Editing a nanobody against a cyclic nucleotide-binding protein

The target, a cyclic nucleotide-binding domain-containing protein from Hyphomicrobiales (possibly one domain of it): MSLESDMEVLGEVPLFQELSRDQLRLLAFGAEHRALRAGEILFRAEARADAGFVVASGEVHLVEGEGEERRIAMTVGRGTLLGEMALMADTRRPSSAVTATDCDFIRISRPLFRRMLQEYPEIAVILHQRIRDDFLAMAHRILELNDVFDYDEDDDTPAGPRE

The starting binder, a nanobody: QVQLQESGGGLVQAGGSLRLSCAASGSSFTINIMGWYRQAPGKEREFVATIARGGRTNYADSVKGRFTISRDNAKNTVYLQMNSLKPEDTAVYYCAVRAYRSGAYNINFEYWGQGTQVTVSS

Predicted complex (target, then binder):
Amino acid sequence: MSLESDMEVLGEVPLFQELSRDQLRLLAFGAEHRALRAGEILFRAEARADAGFVVASGEVHLVEGEGEERRIAMTVGRGTLLGEMALMADTRRPSSAVTATDCDFIRISRPLFRRMLQEYPEIAVILHQRIRDDFLAMAHRILELNDVFDYDEDDDTPAGPRE
Amino acid sequence: QVQLQESGGGLVQAGGSLRLSCAASGSSFTINIMGWYRQAPGKEREFVATIARGGRTNYADSVKGRFTISRDNAKNTVYLQMNSLKPEDTAVYYCAVRAYRSGAYNINFEYWGQGTQVTVSS
Repeated sequence: MSLESDMEVLGEVPLFQELSRDQLRLLAFGAEHRALRAGEILFRAEARADAGFVVASGEVHLVEGEGEERRIAMTVGRGTLLGEMALMADTRRPSSAVTATDCDFIRISRPLFRRMLQEYPEIAVILHQRIRDDFLAMAHRILELNDVFDYDEDDDTPAGPRE
Repeated sequence: QVQLQESGGGLVQAGGSLRLSCAASGSSFTINIMGWYRQAPGKEREFVATIARGGRTNYADSVKGRFTISRDNAKNTVYLQMNSLKPEDTAVYYCAVRAYRSGAYNINFEYWGQGTQVTVSS
């Protein structure tokens, strides 16, 4: 598909909501495409992450656990960025990603992301802060998920009147 | 969850104008993309316009130059100014948003309004 199509998908990514068309164009132009058929592994849990993957089409299972304890923690689709922390630093995948359907991905390498920040330093602080905030939120959620079947969303139980 | 309340639909003569609005309220989600879709009787729902949190817009070719989408991030409200309306613009217009909660693998959740009827008479 075209550069325009890639820019549309990238523009749906939560992290990229503040990007201009020129900034999206830089990412789309430098990105790589990867296609997988249903049932294939995009990456495994604990693997070193050197890039983020945007789901351009299809659905992907995020899988946690091992052996017979494997479970689909979440299913994600178009506009989801997998591995946003990998855009900033060497990290490891928190889960495996396995395609549920035939999928197309847009691969954004760390060097490409770094180039975008160098070309557009005005957005760099915003993106860096958002990635840091997302990482901290993910780490907190992973600690909560140590209780395996955490279906109890604590509603926003008020801490009392001191809201 | 995110609740959507649309308003502004109605009956208008060809060449006229209407302004739709849709307010998003509810949970602790961040509203990323807000937009409008429409469905005429016997047809599939079609894209009309979207606007990102940062202000980027996208329009269907059939409405470019006639419709303008805007949003007020403080109120989580999206607007669709529809000018030079044609009978073929007659449809139920649906507000839609994509929202996410940090730490959930940055997944967009999609929410839809109940729709508002727009009827353009010739």

The site includes a target stretch from G11 to L24, strand residues such as L62, M74 and V76, and a helical face bearing R130, D134 and R141. Numbering is sequential along each chain, not an antibody scheme.

Structures and effects alike are computed, by comparing predicted interfaces, rather than measured. Each trial edits the best binder so far, called the reference, and only improvements are carried forward.

Q: In the binder, CDR2's R53 touches target Q17 and forms a salt bridge with E18, while CDR3's N108 touches target P14 and hydrogen-bonds to the E12 backbone. Is R53S+N108P enhancing, neutral or detrimental?

A: Strongly detrimental to predicted affinity. No reliable binding pose emerges. Both edits may remove polar contacts, but this trial cannot separate their effects.

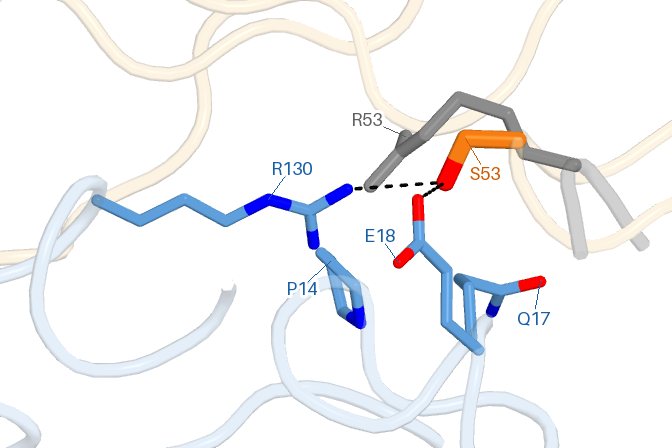
R53S near target P14, Q17, E18 and R130, with the old side chain gray, the new one orange and target residues blue. Dashes in these pictures mark polar contacts in a single prediction; the text goes by what most predictions agree on, which may be fewer bonds.

Q: Binder G103, in CDR3, only grazes target D134, A137, M138 and R141. Does G103D gain or lose affinity?

A: It loses predicted affinity, and its placement is uncertain. There may be little room for a side chain, or the loop may need glycine's flexibility.

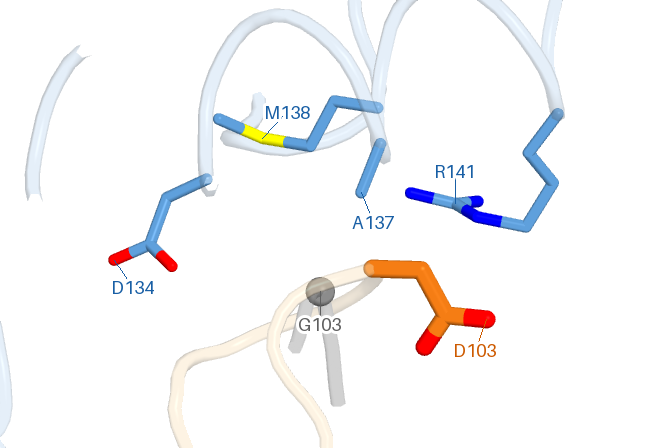
G103D beside target D134, A137, M138 and R141.

Q: Binder N108 contacts target P14 and the E12 backbone. Is binding preserved with N108P alone?

A: No, predicted binding is reduced, with no dependable pose. Proline cannot donate the hydrogen bond to E12, and leaving it unreplaced probably hurts. The steeper fall in the first trial suggests that R53S adds its own cost.

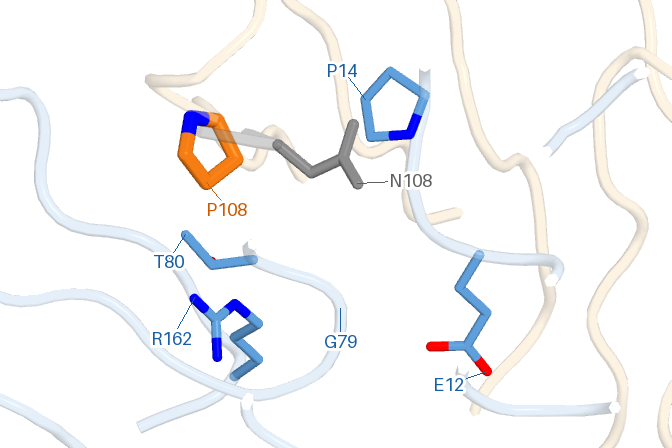
N108P with target E12, P14, G79 and T80.

Q: Could you tell me whether G103I, replacing the binder glycine that skims the target helix around D134, loses or gains affinity?

A: It is predicted to lose affinity, and its contacts are unresolved. Both an acidic and a hydrophobic replacement fare worse, which points to size or backbone shape more than charge.

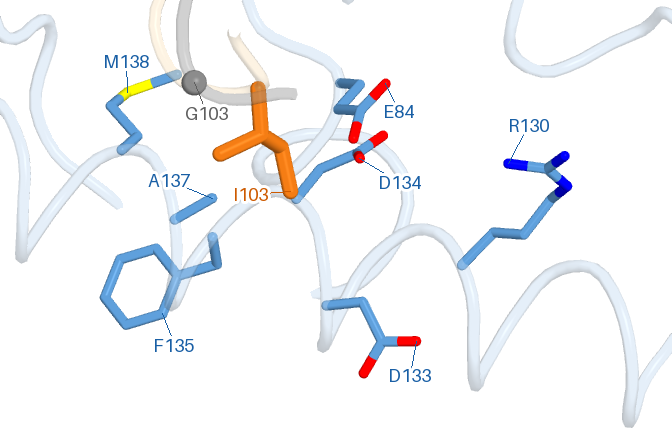
G103I laid onto the reference pose, with target residues including D134, A137 and M138.

Q: Binder I33, in CDR1, rests against target E12, and binder Y100, in CDR3, against target P14. Does I33T+Y100R enhance binding?

A: No, it greatly reduces predicted binding and leaves the pose in doubt. Trading two packing side chains for more polar ones may loosen the interface, though neither edit can be singled out.

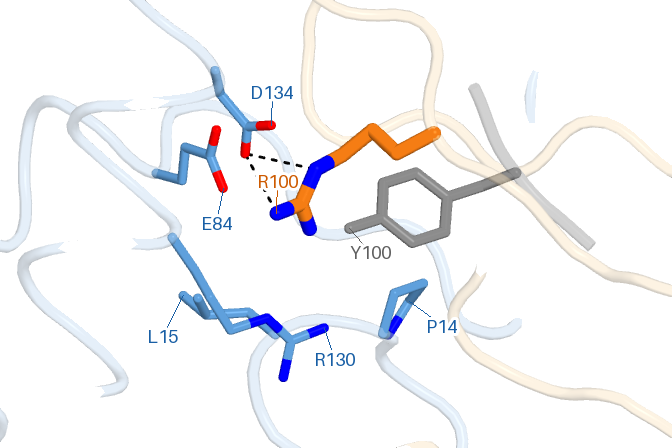
Y100R with target P14, L15, E84, R130 and D134.

Q: Binder R53 touches target Q17 and pairs with E18, but also lies near the target's positive R130. Does R53T favour binding or disfavour it?

A: The prediction disfavours it and offers no trustworthy pose. Losing arginine's reach and charge seems to outweigh any relief from repulsion.

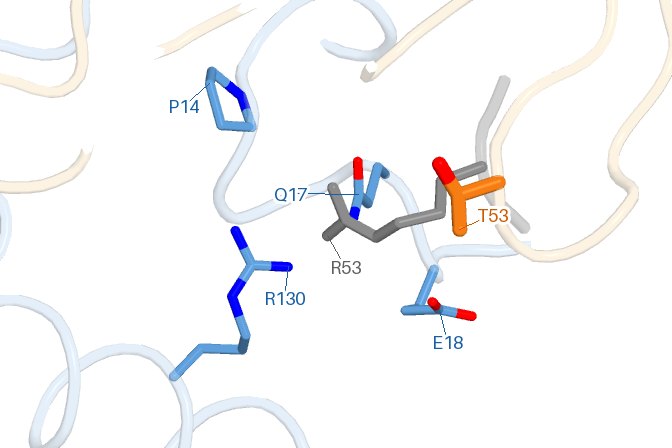
R53T near target P14, Q17, E18 and R130.

Q: R53F puts an aromatic ring in place of that same binder arginine, beside target Q17 and E18. Is it enhancing, neutral or detrimental?

A: Detrimental, as modelled. The binder has no clear placement, and bulk alone apparently cannot replace arginine among these polar neighbours.

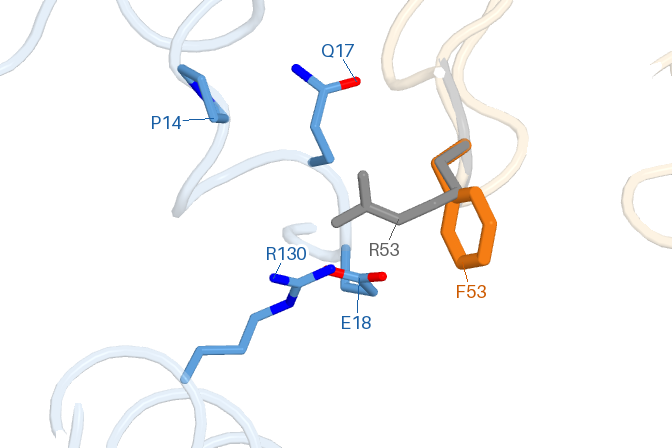
R53F laid onto the reference pose, with target P14, Q17, E18 and R130.

Q: Binder R56, in CDR2, hydrogen-bonds to the target backbone at G11, F16, Q17 and L19 and lies against R21 and L24. Does R56S gain or lose affinity?

A: It loses a great deal of predicted affinity, and no convincing pose remains. Arginine can reach several backbone carbonyls at once, an arrangement serine is probably too short to reproduce.

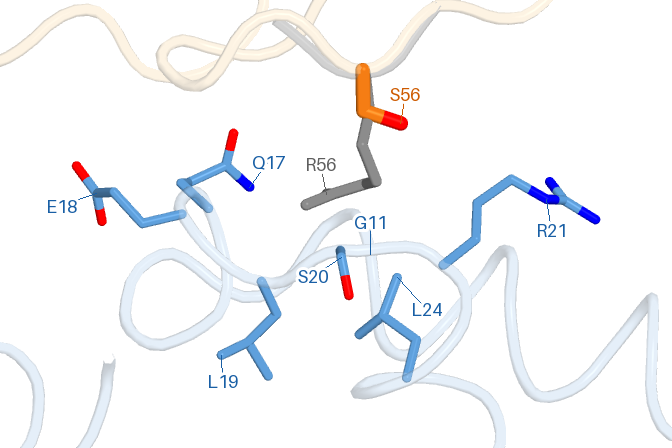
R56S laid onto the reference pose, with target G11, Q17, L19, R21 and L24.

Q: R53E reverses the charge of the binder residue paired with target E18 and close to R130. Is binding preserved?

A: No, computed binding is reduced, and the new contacts are uncertain. Repulsion from target E18 may outweigh any attraction to R130.

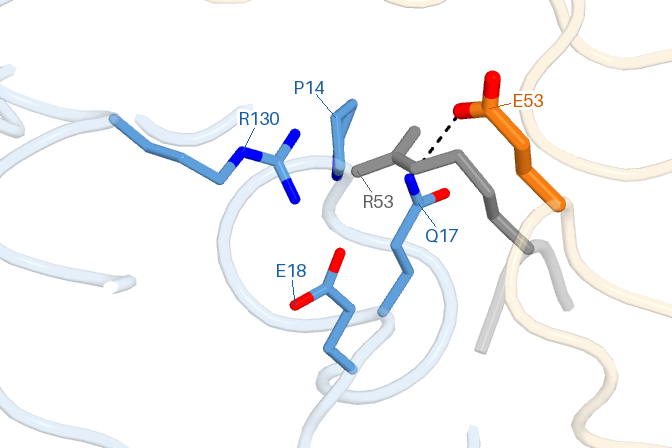
R53E near target P14, Q17, E18 and R130.

Q: Binder Y100 sits against target P14. Could you tell me whether Y100L loses or gains affinity?

A: It is expected to lose affinity, and it cannot be placed reliably. Aromatic rings often stack well on proline, and leucine may miss tyrosine's flat face or its hydroxyl.

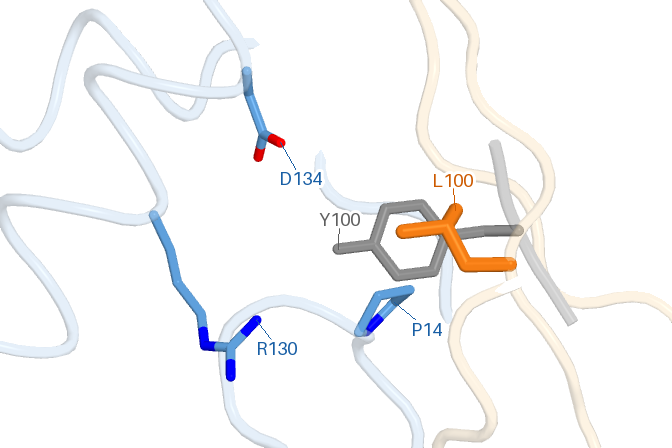
Y100L with target P14, R130 and D134.

Q: Binder N32, in CDR1, touches target P14 and Q17, while binder N108 contacts target P14 and the E12 backbone. Does N32Y+N108P enhance binding?

A: Yes, it greatly enhances predicted binding, and this variant becomes the reference. Y32 hydrogen-bonds to the target's E12 backbone and lies against E12, P14 and Q17, while P108 meets target P14, G79 and T80. Elsewhere, binder R98 gains packing with target E12, and binder Y100 gains packing and a hydrogen bond with target D134. Binder I33 loses its contact with E12, and binder R53 its salt bridge with E18.

Since N108P alone fares worse, N32Y makes the difference here, perhaps by supplying the backbone hydrogen bond that proline gives up and adding a broad ring. Whether P108 helps alongside Y32 is untested.

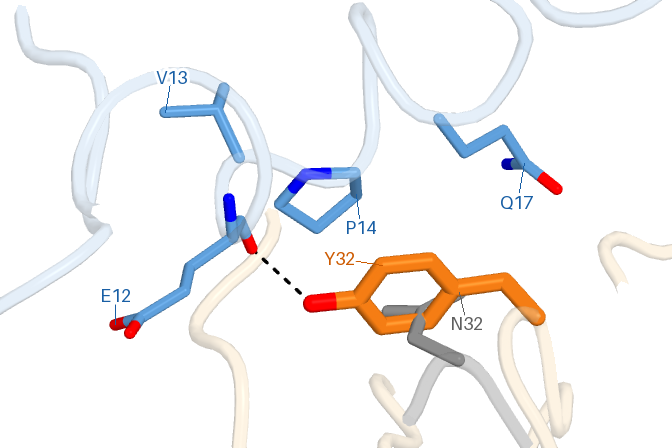
N32Y with target E12, V13, P14 and Q17.

Q: Binder Y32 now contacts target E12, P14 and Q17, and binder A52, in CDR2, just brushes Q17. Does Y32I+A52L favour binding or disfavour it?

A: It strongly disfavours predicted binding, with no settled pose. Isoleucine lacks tyrosine's ring and hydroxyl, and leucine might crowd Q17, but their shares of the loss are unknown.

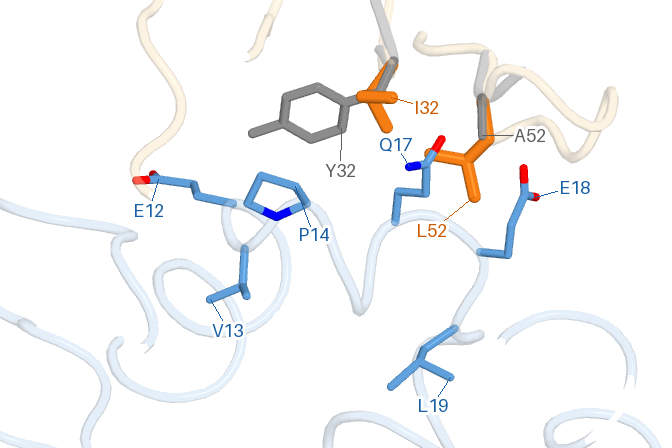
Y32I+A52L laid onto the reference pose, with target E12, P14, Q17 and E18.

Q: Binder T30, in CDR1, has no consistent contact with the target. Is T30R enhancing, neutral or detrimental?

A: Enhancing, by prediction, so it joins the reference. R30 forms a salt bridge with target D134. Reaching this acid appears to be worth the approach to the target's like-charged R130.

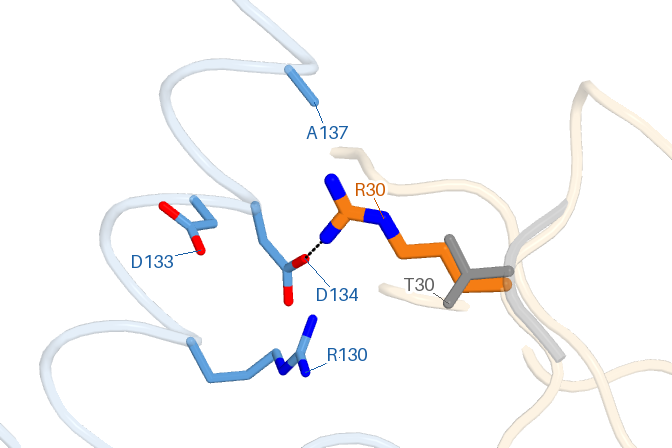
T30R with target R130, D133, D134 and A137.

Q: Binder Y32 bonds to the target's E12 backbone and rests on E12, P14 and Q17. Does Y32L gain or lose affinity against the reference?

A: Predicted affinity falls sharply, and the pose becomes unreliable. This single edit suggests that hydrophobic bulk is insufficient here, and that tyrosine's ring, its hydroxyl or both matter.

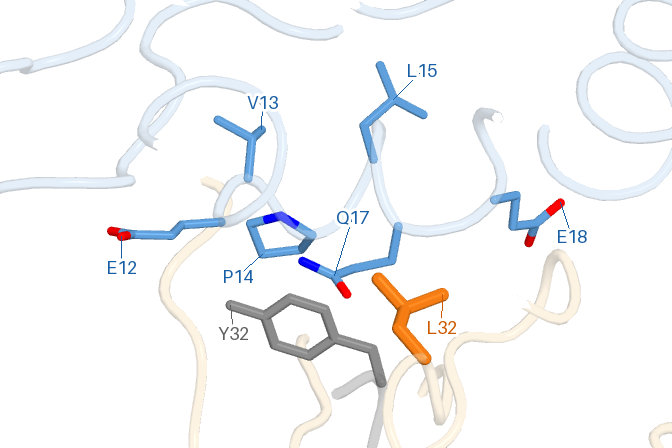
Y32L with target E12, V13, P14 and Q17.

Q: Binder S102, in CDR3, touches and hydrogen-bonds to target D134, while its backbone bonds to target R141. Is binding preserved with S102P?

A: Preserved and improved in the prediction, so the edit is kept. P102 gives up the hydrogen bond to D134, but nestles against D134 and A137 and retains the backbone bond to R141. Binder I107 also gains contact with target M74. Added packing and a stiffer loop may explain the benefit.

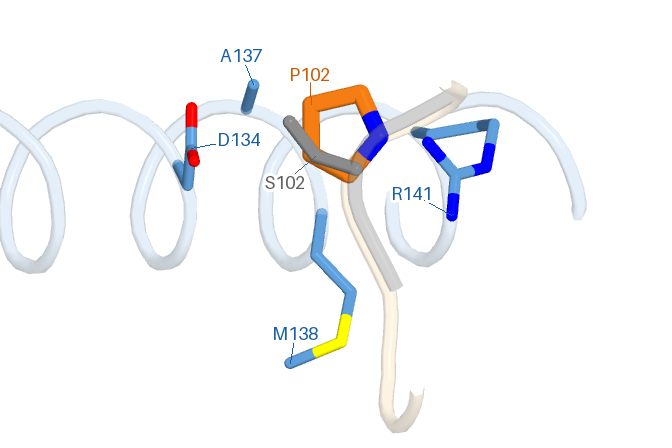
S102P beside target D134, A137, M138 and R141.

Q: Binder I107, in CDR3, lies against target M74 and V76. Could you tell me whether I107V loses or gains affinity?

A: It loses predicted affinity. Valine keeps the V76 contact but misses M74, so isoleucine's extra carbon probably helps span this hydrophobic patch. Binder R30 also loses a hydrogen bond to the target's D133 backbone, which the local contacts do not explain.

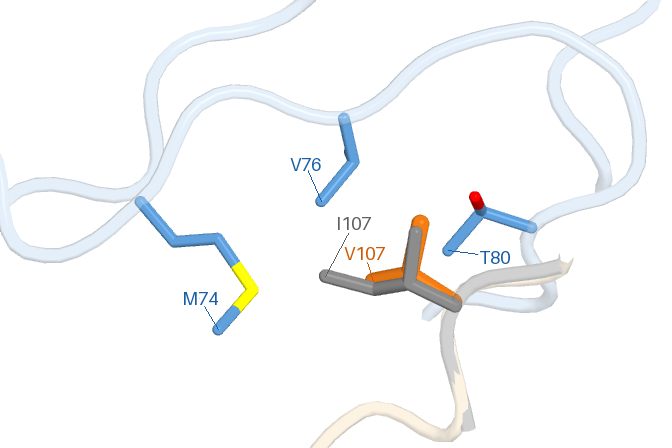
I107V with target M74, V76 and T80.

Q: In the reference, binder R53 touches target Q17 and sits near R130. Does R53K enhance binding?

A: No, predicted binding is essentially unaltered, and the reference keeps arginine. Lysine likewise touches Q17 and lies near R130, suggesting that either long, positive side chain serves.

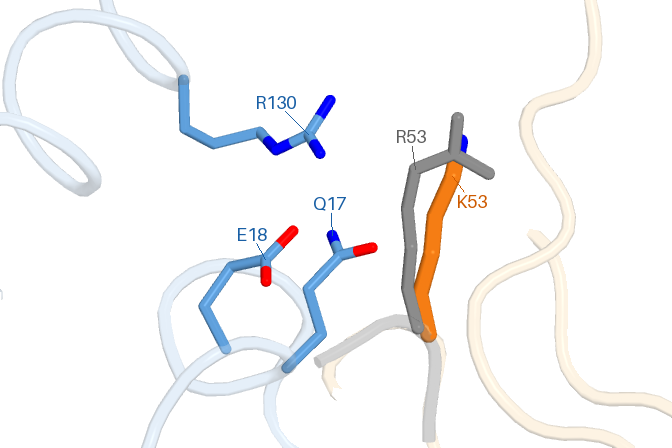
R53K near target Q17, E18 and R130.

The best design overall is T30R+N32Y+S102P+N108P, with a confidently modelled interface and much better predicted binding than the start: QVQLQESGGGLVQAGGSLRLSCAASGSSFRIYIMGWYRQAPGKEREFVATIARGGRTNYADSVKGRFTISRDNAKNTVYLQMNSLKPEDTAVYYCAVRAYRPGAYNIPFEYWGQGTQVTVSS

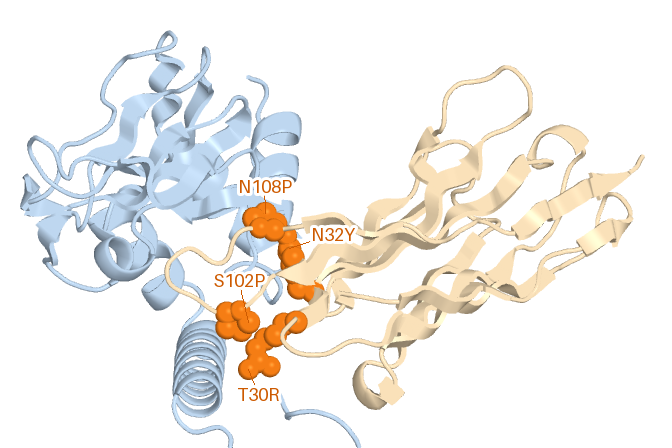
The whole final complex, with the target pale blue, the binder pale orange and side chains that differ from the start as orange spheres.

The predictions favour a binder that grips the target's backbone from G11 to L19, using tyrosine at binder position 32 and arginine at 56. Toward the target helix around D134, they favour arginine at 30 for a salt bridge, proline at 102 for packing, and tyrosine at 100, which bridges target P14 and D134. Isoleucine at 107 suits the hydrophobic strand patch, and position 53 accepts arginine or lysine. Proline at 108 is supported only in company with Y32.

The same predictions advise against aliphatic replacements for the tyrosines at 32 and 100, shorter side chains at 56 or 107, removing the positive charge at 53, and putting aspartate or isoleucine in place of glycine at 103.